Nanobody variants against a fungal ribosomal protein S10 domain-containing protein

The target, a ribosomal protein S10 domain-containing protein from Dothideomycetes: MSSFPLLFTLPPSSRHEIILYESSSKPSLKSLNKLLTSTIASSPNCAEFMAKHKSKDTVESIQEIRVHWSSEGRDRKMWPEYTVVTEENLTAVLEMLRIGVGRDVLEVKVGKAE

The starting binder, a 122-residue nanobody (VHH): EVQLVESGGGLVQPGGSLRLSCAASGFTFSVDANAWYRQAPGKGRELVAGINFAGSPNYADSVKGRFTISRDNAKNTLYLQMNSLRPEDTAVYYCAAWDIGDLLGTAKIRYWGQGTLVTVSS

Predicted structure:
């Protein structure tokens, strides 16, 4: 088994979505983005956010993906509240999310495409 | 190299229809947002229709009910069906696509086509 539950939110929505992430030896931001966007498009847990975040003047796009690190069991002086996900840190971030299942959450920031 | 190539523009009478196509190479439309913009002479570019990152379409008020944006992922092609055309729809129409780039303070990657001219005139 090479999959784990992955939690994400669409701030400022208070709802979480949970998906089954299949681990890969070569993860990419493009593949993660595709998984997140397909889930957001179909999930009732994302519907409130999607209804409120439409724009007349442009389209919405993903602006940033962050991990919000739970403070549970961690020294707050040593652990950041957030880490921005990049292509370079993606593999490590996914491993930490796997270890922290039920605690750590991806935050998907959506904004006007510019 | 990413290229977006628009086609389907032309001269049409008021009330007529056109379908614009945008074929992509070096890029996959389904990754993020896609859109059609237009620019009339002496004006800035304005959004006509878009498909956001989650696949939801939106339309400028001036074209709502007349234009339909769609995407064929198998052909990697974005479309704009334009019905009930009016002289004020005359413009160069541009295909635009976004991709996630480097997320650390990233300027959003946006690709533009060369444009296709639509002229609506009696």
């Amino acid at each position: 088994m090479s999959s784990f539950p992955l939690l994400f939110t669409l701030p400022p929505s208070s709802r979480h979505e949970i998906i089954l992430y299949e681990s890969s030896s070569k993860p990419s931001l493009k593949s993660l983005n595709k998984l997140l966007t397909s889930t957001i498009a179909s999930s009732p847990n994302c519907a409130e956010f999607m209804a409120k975040h439409k724009s007349k003047d442009t389209v919405e796009s993903i602006q940033e993906i962050r991990v919000h690190w739970s403070s549970e069991g961690r020294d707050r002086k040593m652990w950041p509240e957030y880490t921005v996900v990049t292509e370079e840190n993606l593999t490590a971030v996914l491993e930490m999310l796997r270890i922290g299942v039920g605690r750590d959450v991806l935050e998907v920031k959506v904004g006007k495409a510019e | 190299e990413v290229q977006l190539v628009e086609s389907g523009g032309g001269l049409v009478q008021p009330g007529g229809s056109l379908r614009l196509s945008c074929a992509a190479s070096g890029f996959t439309f389904s990754v993020d947002a896609n859109a059609w913009y237009r620019q009339a002479p002496g004006k800035g570019r304005e959004l006509v229709a878009g498909i956001n990152f989650a696949g939801s379409p939106n339309y400028a008020d001036s074209v709502k009910g007349r234009f339909t944006i769609s995407r064929d992922n198998a052909k990697n092609t974005l479309y704009l069906q334009m019905n009930s055309l009016r002289p004020e729809d005359t413009a160069v129409y541009y295909c635009a696509a976004w991709d996630i780039g480097d997320l650390l303070g990233t300027a959003k990657i946006r690709y533009w086509g060369q444009g296709t001219l639509v002229t609506v005139s009696s």

The site centers on a loop and strand of the target running from K54 to I65, together with neighboring helical residues and the end of the chain at A113 and E114. At the start, the binder's CDR2 lies between the strand and the helical surface, CDR1 meets target K30 and N33, CDR3 reaches the strand and the chain end, and framework residues rest against the loop. Numbering is sequential along each chain and follows no antibody scheme.

All structures here are computed, and every binding outcome is a prediction from a modeled interface, not a measurement. Each step is made on the working design, meaning the best variant so far, and is compared with it.

Step 1, W98R, is likely a setback. W98 in the binder's CDR3 rests against target A113, and with arginine there the binder cannot be placed reliably. The new contacts are therefore unknown, but a flexible, charged side chain is plausibly a poor substitute for a broad ring on this small nonpolar patch. The starting binder remains the working design.

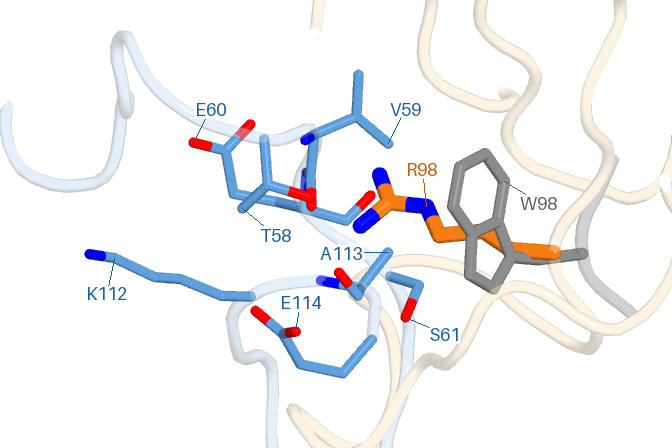
W98R, laid onto the earlier design's pose near target V59, A113 and E114, with the old side chain gray, the new one orange and target residues blue. In every panel, a dashed line is a polar contact in that particular model; the description keeps to bonds found in a majority of the models.

Step 2 pairs I51T with G101R, and in predicted binding this variant is impaired. I51 in CDR2 only grazes target V59, as G101 in CDR3 does target L29, and the variant has no dependable bound model. Threonine may support CDR2 less well, or arginine may crowd a spot suited to glycine, but the two effects cannot be separated. Neither edit is kept.

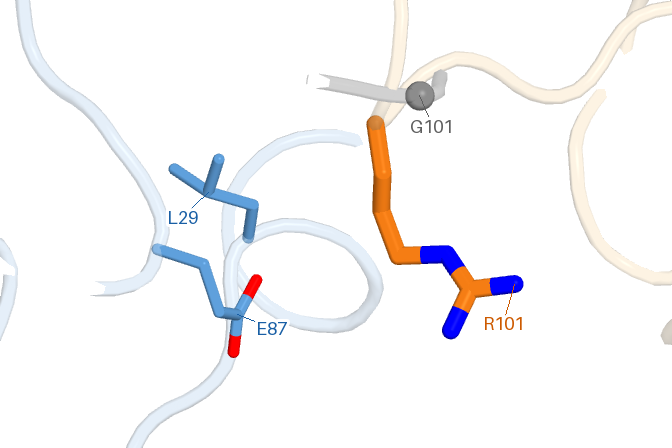
G101R with target L29 and E87.

In step 3, A54I is predicted to enhance affinity greatly over the working design. A54 in CDR2 touches target A41 and M50 on the helical surface. Isoleucine keeps both contacts and extends to target I40, while nearby binder N52 gains packing against target V59. The larger hydrocarbon side chain probably fills a hydrophobic patch that a methyl group covers only in part. A54I is carried forward.

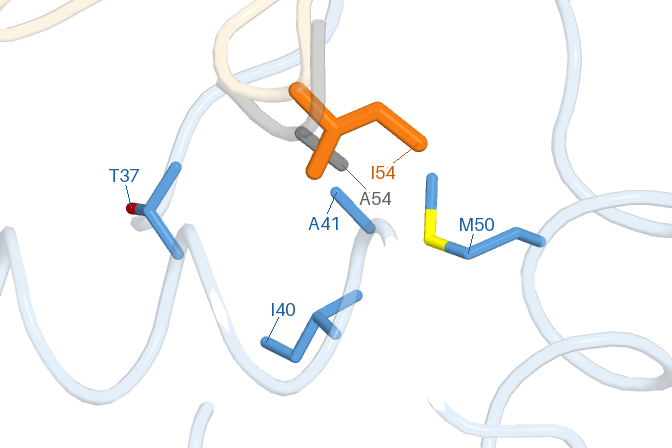
A54I with target T37, I40, A41 and M50.

Step 4 brings N52D and W98F: modeled binding deteriorates. Binder N52 lies against target V59 and E60 and hydrogen-bonds to E60. Aspartate gains a salt bridge to target K54, but gives up that hydrogen bond and the V59 contact, and puts a negative charge beside E60. In CDR3, F98 reaches only target A113, whereas tryptophan now also covers E114. Other contacts shift both ways, including a loss of packing between binder F53 and target M50. Either edit could be responsible, and both are dropped.

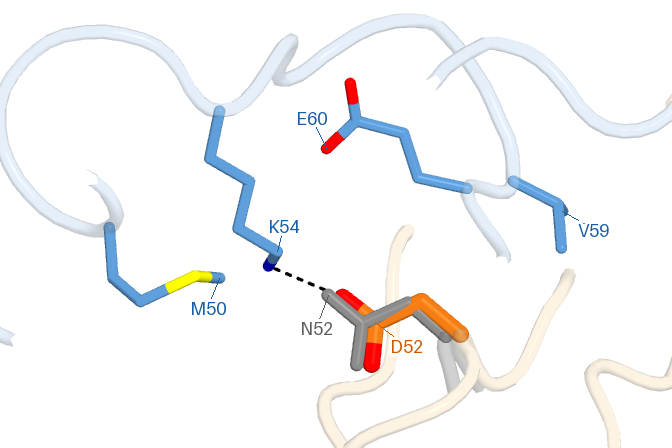
N52D with target M50, K54, V59 and E60.

Step 5, I54N with T106R, is likely a major setback. Beforehand, binder I54 sits on target I40, A41 and M50, and T106 in CDR3 touches target E64. Afterward, the binder's placement is uncertain. A polar amide on the hydrophobic patch is a reasonable suspect given step 3, though the bulky arginine may contribute too. The working design keeps I54 and T106.

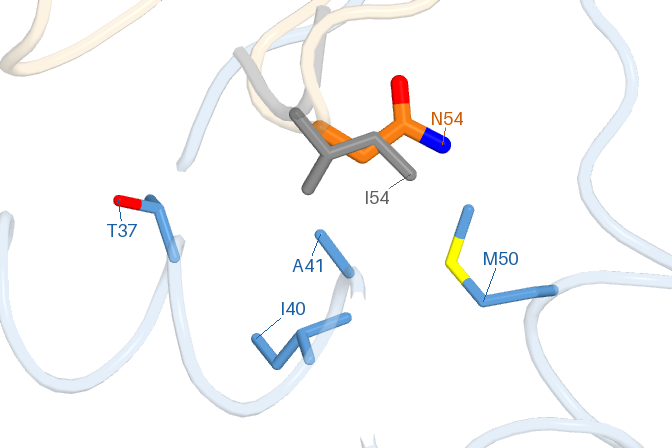
I54N with target T37, I40, A41 and M50.

Step 6 makes K108P, and binding-wise the variant is predicted to be about unchanged. K108 in CDR3 leans on target I62 and hydrogen-bonds to its backbone. Proline cannot donate that bond and instead rests against target Q63. The new packing or a stiffer loop may offset the loss. The edit is not adopted at this step.

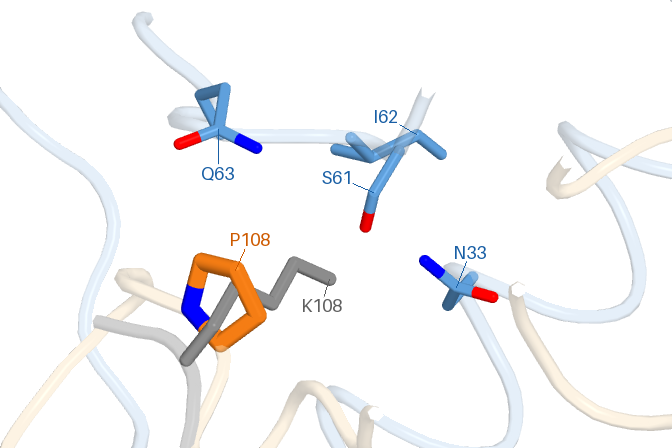
K108P with target N33, S61, I62 and Q63.

In step 7, G50K and D99Y together are predicted to reduce affinity sharply. G50 in CDR2 lies just within reach of target V59, and D99 in CDR3 forms a salt bridge with target K30. The variant yields no trustworthy pose. Lysine may not fit in the space beside V59, and tyrosine lacks the charge to pair with K30, so each edit has a plausible cost. Both are discarded.

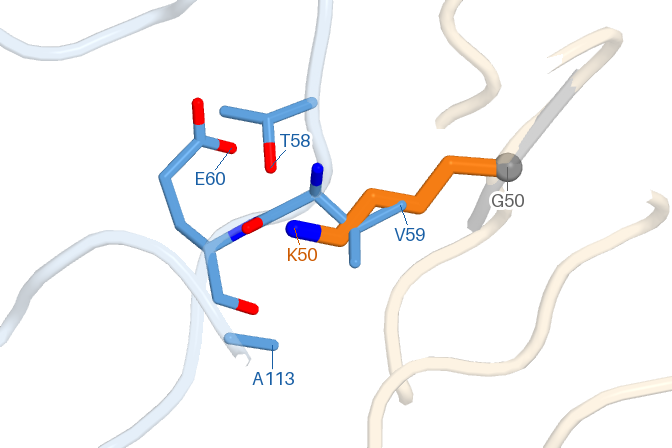
G50K, laid onto the earlier design's pose, with target T58, V59, E60 and A113.

Step 8 is F53R: computed binding deteriorates greatly. F53 in CDR2 nestles among target T37, I40, M50, E60, S61, I62 and V110, and its backbone hydrogen-bonds to the backbone of E60. With arginine, no bound arrangement is convincing. Much of this pocket between helix and strand is nonpolar, so burying a charge there is probably costly. F53 stays.

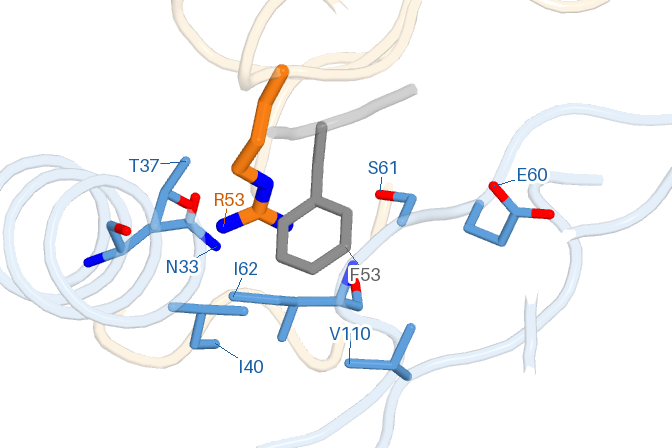
F53R, laid onto the earlier design's pose, with target T37, I40, E60, I62 and V110.

Step 9, F53V, is likely a severe setback. Valine keeps this binder position hydrophobic, yet the complex can no longer be modeled with confidence. Its short, branched side chain presumably cannot span the pocket to target I40, I62 and V110 as the phenyl ring does, which suggests that nonpolar character alone is not enough. The edit is dropped.

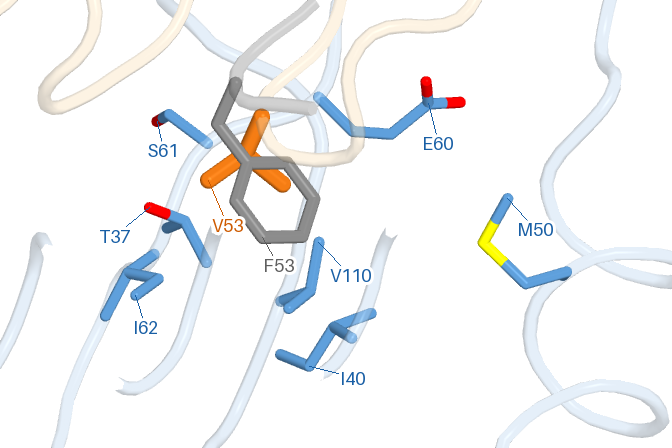
F53V with target T37, I40, M50, I62 and V110.

Step 10 makes F53N, and the variant's predicted binding is heavily impaired. The ring's contacts across the target pocket again give way to an unresolved placement. Asparagine has a flat end group, but it is small and polar, so it would probably leave space empty and find few hydrogen-bond partners among the nonpolar side chains. The working design retains phenylalanine.

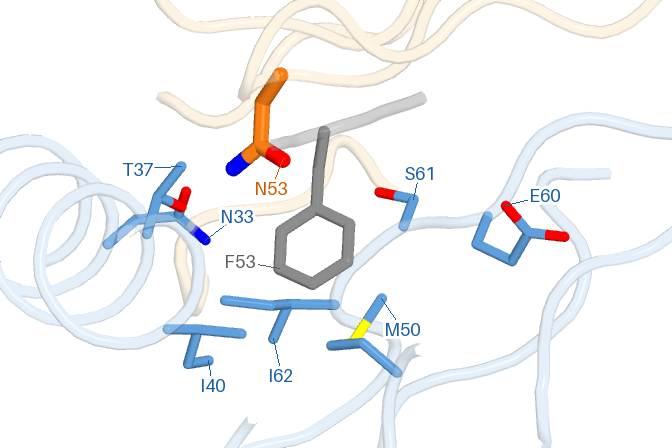
F53N, laid onto the earlier design's pose, with target T37, I40, M50, E60 and I62.

In step 11, V31D is predicted to enhance affinity for the target. In the working design, V31 in CDR1 merely brushes target N33. Aspartate settles against the next helical residue, target K34, and forms a salt bridge with it. The gain probably comes from exchanging an underused hydrophobic group for a complementary charge. V31D joins A54I in the working design.

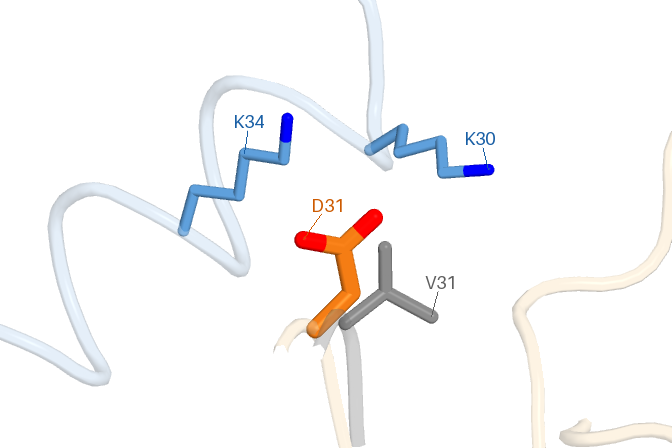
V31D with target K30 and K34.

Step 12 combines D32T and F53L: predicted binding falls steeply. Binder D32 hydrogen-bonds to target S61 and F53 fills its pocket, but the variant has no reliable pose to compare with these. Leucine may lack the ring's reach and flat shape, in line with the other replacements of F53. Threonine could also disturb the bond to S61, so the loss cannot be assigned to leucine alone. Neither is kept.

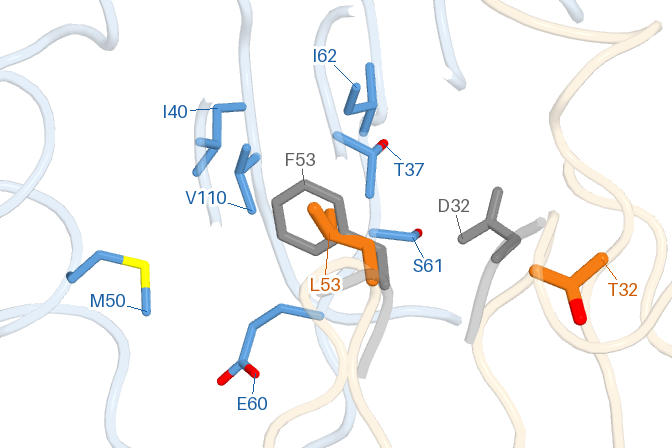
F53L and D32T with target T37, I40, M50, S61, I62 and V110.

Step 13, W98F with K108S, is likely a setback. Here binder F98 touches target A113 and E114, just as tryptophan does. The clearer change is at binder K108, which in the current model hydrogen-bonds to target N33, S61 and the I62 backbone and also lies against I62. Serine only skims target Q63. Those lost contacts may matter, but W98F also appears in the unfavorable pair of step 4, and neither edit is isolated. Both are set aside.

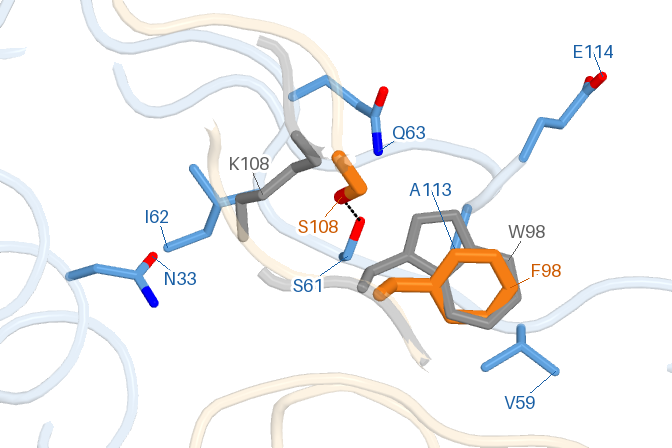
W98F and K108S with target N33, S61, I62, Q63, A113 and E114.

Step 14 makes G105W, and in modeled binding the variant is essentially unchanged. G105 in CDR3 has only glancing contact with target L29, V85 and E87, and tryptophan is similarly loose against target L29 and T86. Binder R110 also loses its hydrogen bond to the backbone of target E114. There seems to be room for a large ring here but no pocket to reward it. Glycine is retained.

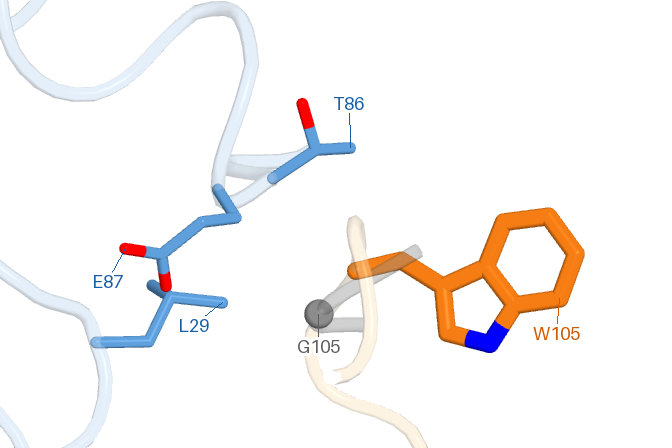
G105W with target L29, T86 and E87.

In step 15, G50V is predicted to reduce affinity by a wide margin. Valine makes fuller contact with target V59 than binder G50 does, but binder N52 loses its packing on target V59 and E60 along with its hydrogen bond to E60. The added side chain may act as a wedge, holding this part of CDR2 off the target. That would also fit the G50K variant of step 7. The edit is dropped.

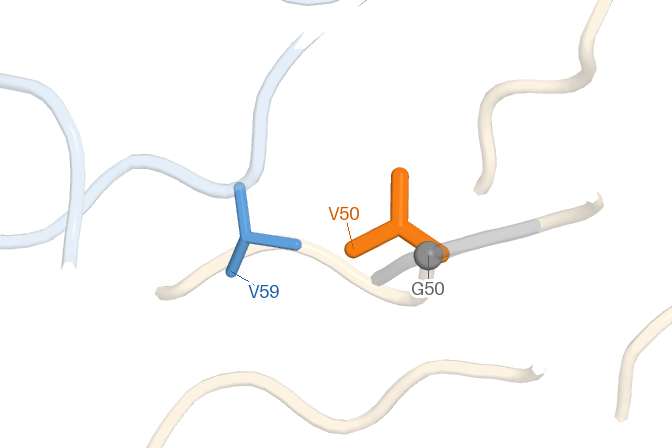
G50V with target V59.

Step 16 is I51V: computed binding holds about steady. Both isoleucine and valine at this CDR2 position make only faint contact with target V59. Valine remains branched and hydrophobic, and the carbon it lacks apparently matters little to the interface. The working design keeps I51.

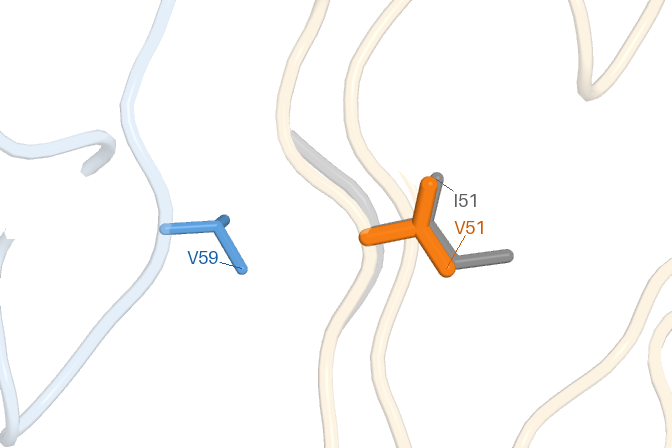
I51V with target V59.

Step 17, D31Y, is likely a setback. Tyrosine still lies against target K34, and the new residue makes a backbone hydrogen bond to target N33, but the salt bridge from binder D31 is gone. Since both valine and tyrosine trail aspartate, charge appears to count for more than bulk at this position. D31 stays.

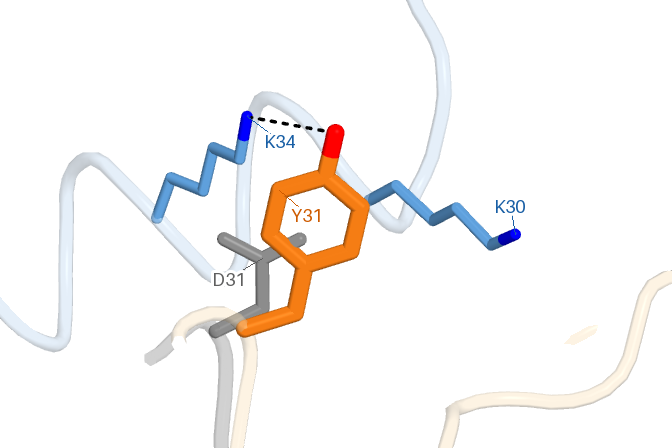
D31Y with target K30 and K34.

Step 18 pairs L103G with K108P, and the variant's predicted binding is improved. Binder L103 scarcely reaches target E87, and glycine has no consistent target contact. P108 gives up the lysine's hydrogen bonds and only brushes target S61, I62 and Q63. However, neighboring binder A107 gains a backbone-to-backbone hydrogen bond with target Q63. A flexible glycine and a rigid proline may together let CDR3 align with the target strand. K108P alone is about neutral in step 6, on an earlier design, and L103G is not tried alone, so the credit goes to the pair. Both are carried forward.

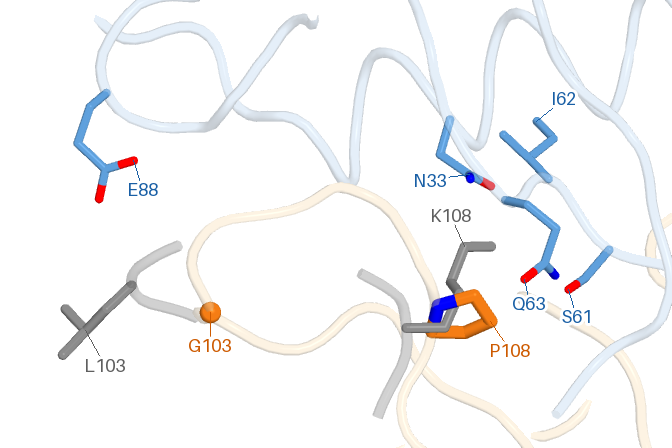
K108P and L103G with target N33, S61, I62, Q63 and E88.

In step 19, R110Y is predicted to reduce affinity greatly. Like R110 in CDR3, tyrosine rests on target E114 and hydrogen-bonds to its backbone. Elsewhere, binder A33 and W98 lose contact with target V59, while binder L47, T106 and P108 gain packing on target V59, E64 and Q63, respectively. These shifts do not readily explain so large a drop, though losing a positive charge beside the acidic E114 may contribute. R110 is kept.

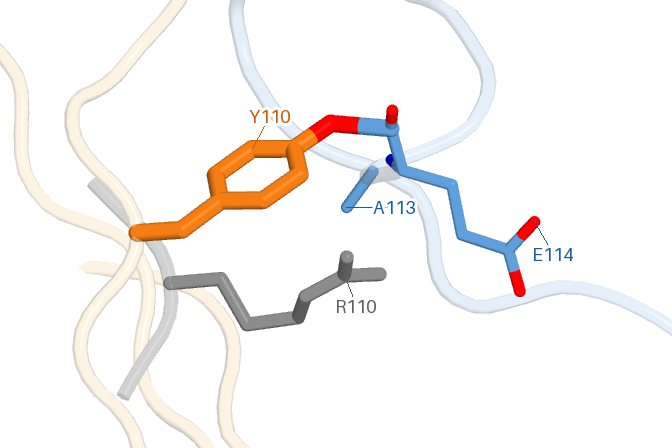
R110Y with target A113 and E114.

The best design overall carries V31D, A54I, L103G and K108P. Its interface is modeled with confidence, and it is predicted to bind far better than the starting binder.

Its sequence: EVQLVESGGGLVQPGGSLRLSCAASGFTFSDDANAWYRQAPGKGRELVAGINFIGSPNYADSVKGRFTISRDNAKNTLYLQMNSLRPEDTAVYYCAAWDIGDGLGTAPIRYWGQGTLVTVSS

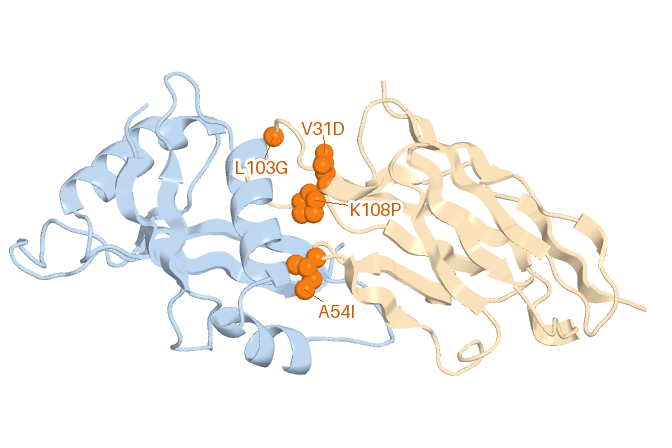
The whole final complex, with the target pale blue, the binder pale orange and the side chains that differ from the start as orange spheres.

For this target, the predictions favor a binder anchored by hydrophobic side chains in CDR2. Binder position 53 calls for phenylalanine in the pocket lined by target I40, M50, I62 and V110, and position 54 does best with isoleucine on the adjoining helical patch. Glycine at binder position 50 appears to leave room for N52 to meet target V59 and E60. Around this core, the favored design matches charges, with binder D31 against target K34, binder D99 against target K30, binder D61 against target K56 and binder R110 beside target E114. Of these, only D31 and R110 are backed by single edits.

In CDR3, the predictions favor tryptophan at 98 against the target's chain end, and G103 together with P108, a combination that comes with backbone pairing to target Q63. The lightly engaged binder positions 51 and 105 tolerate valine and tryptophan, respectively, without benefit. The changes to avoid in the binder are a smaller, polar or charged residue at 53, added bulk at 50, arginine at 98, replacing the charge at 31 or 110 with a neutral ring, and probably a polar residue at 54.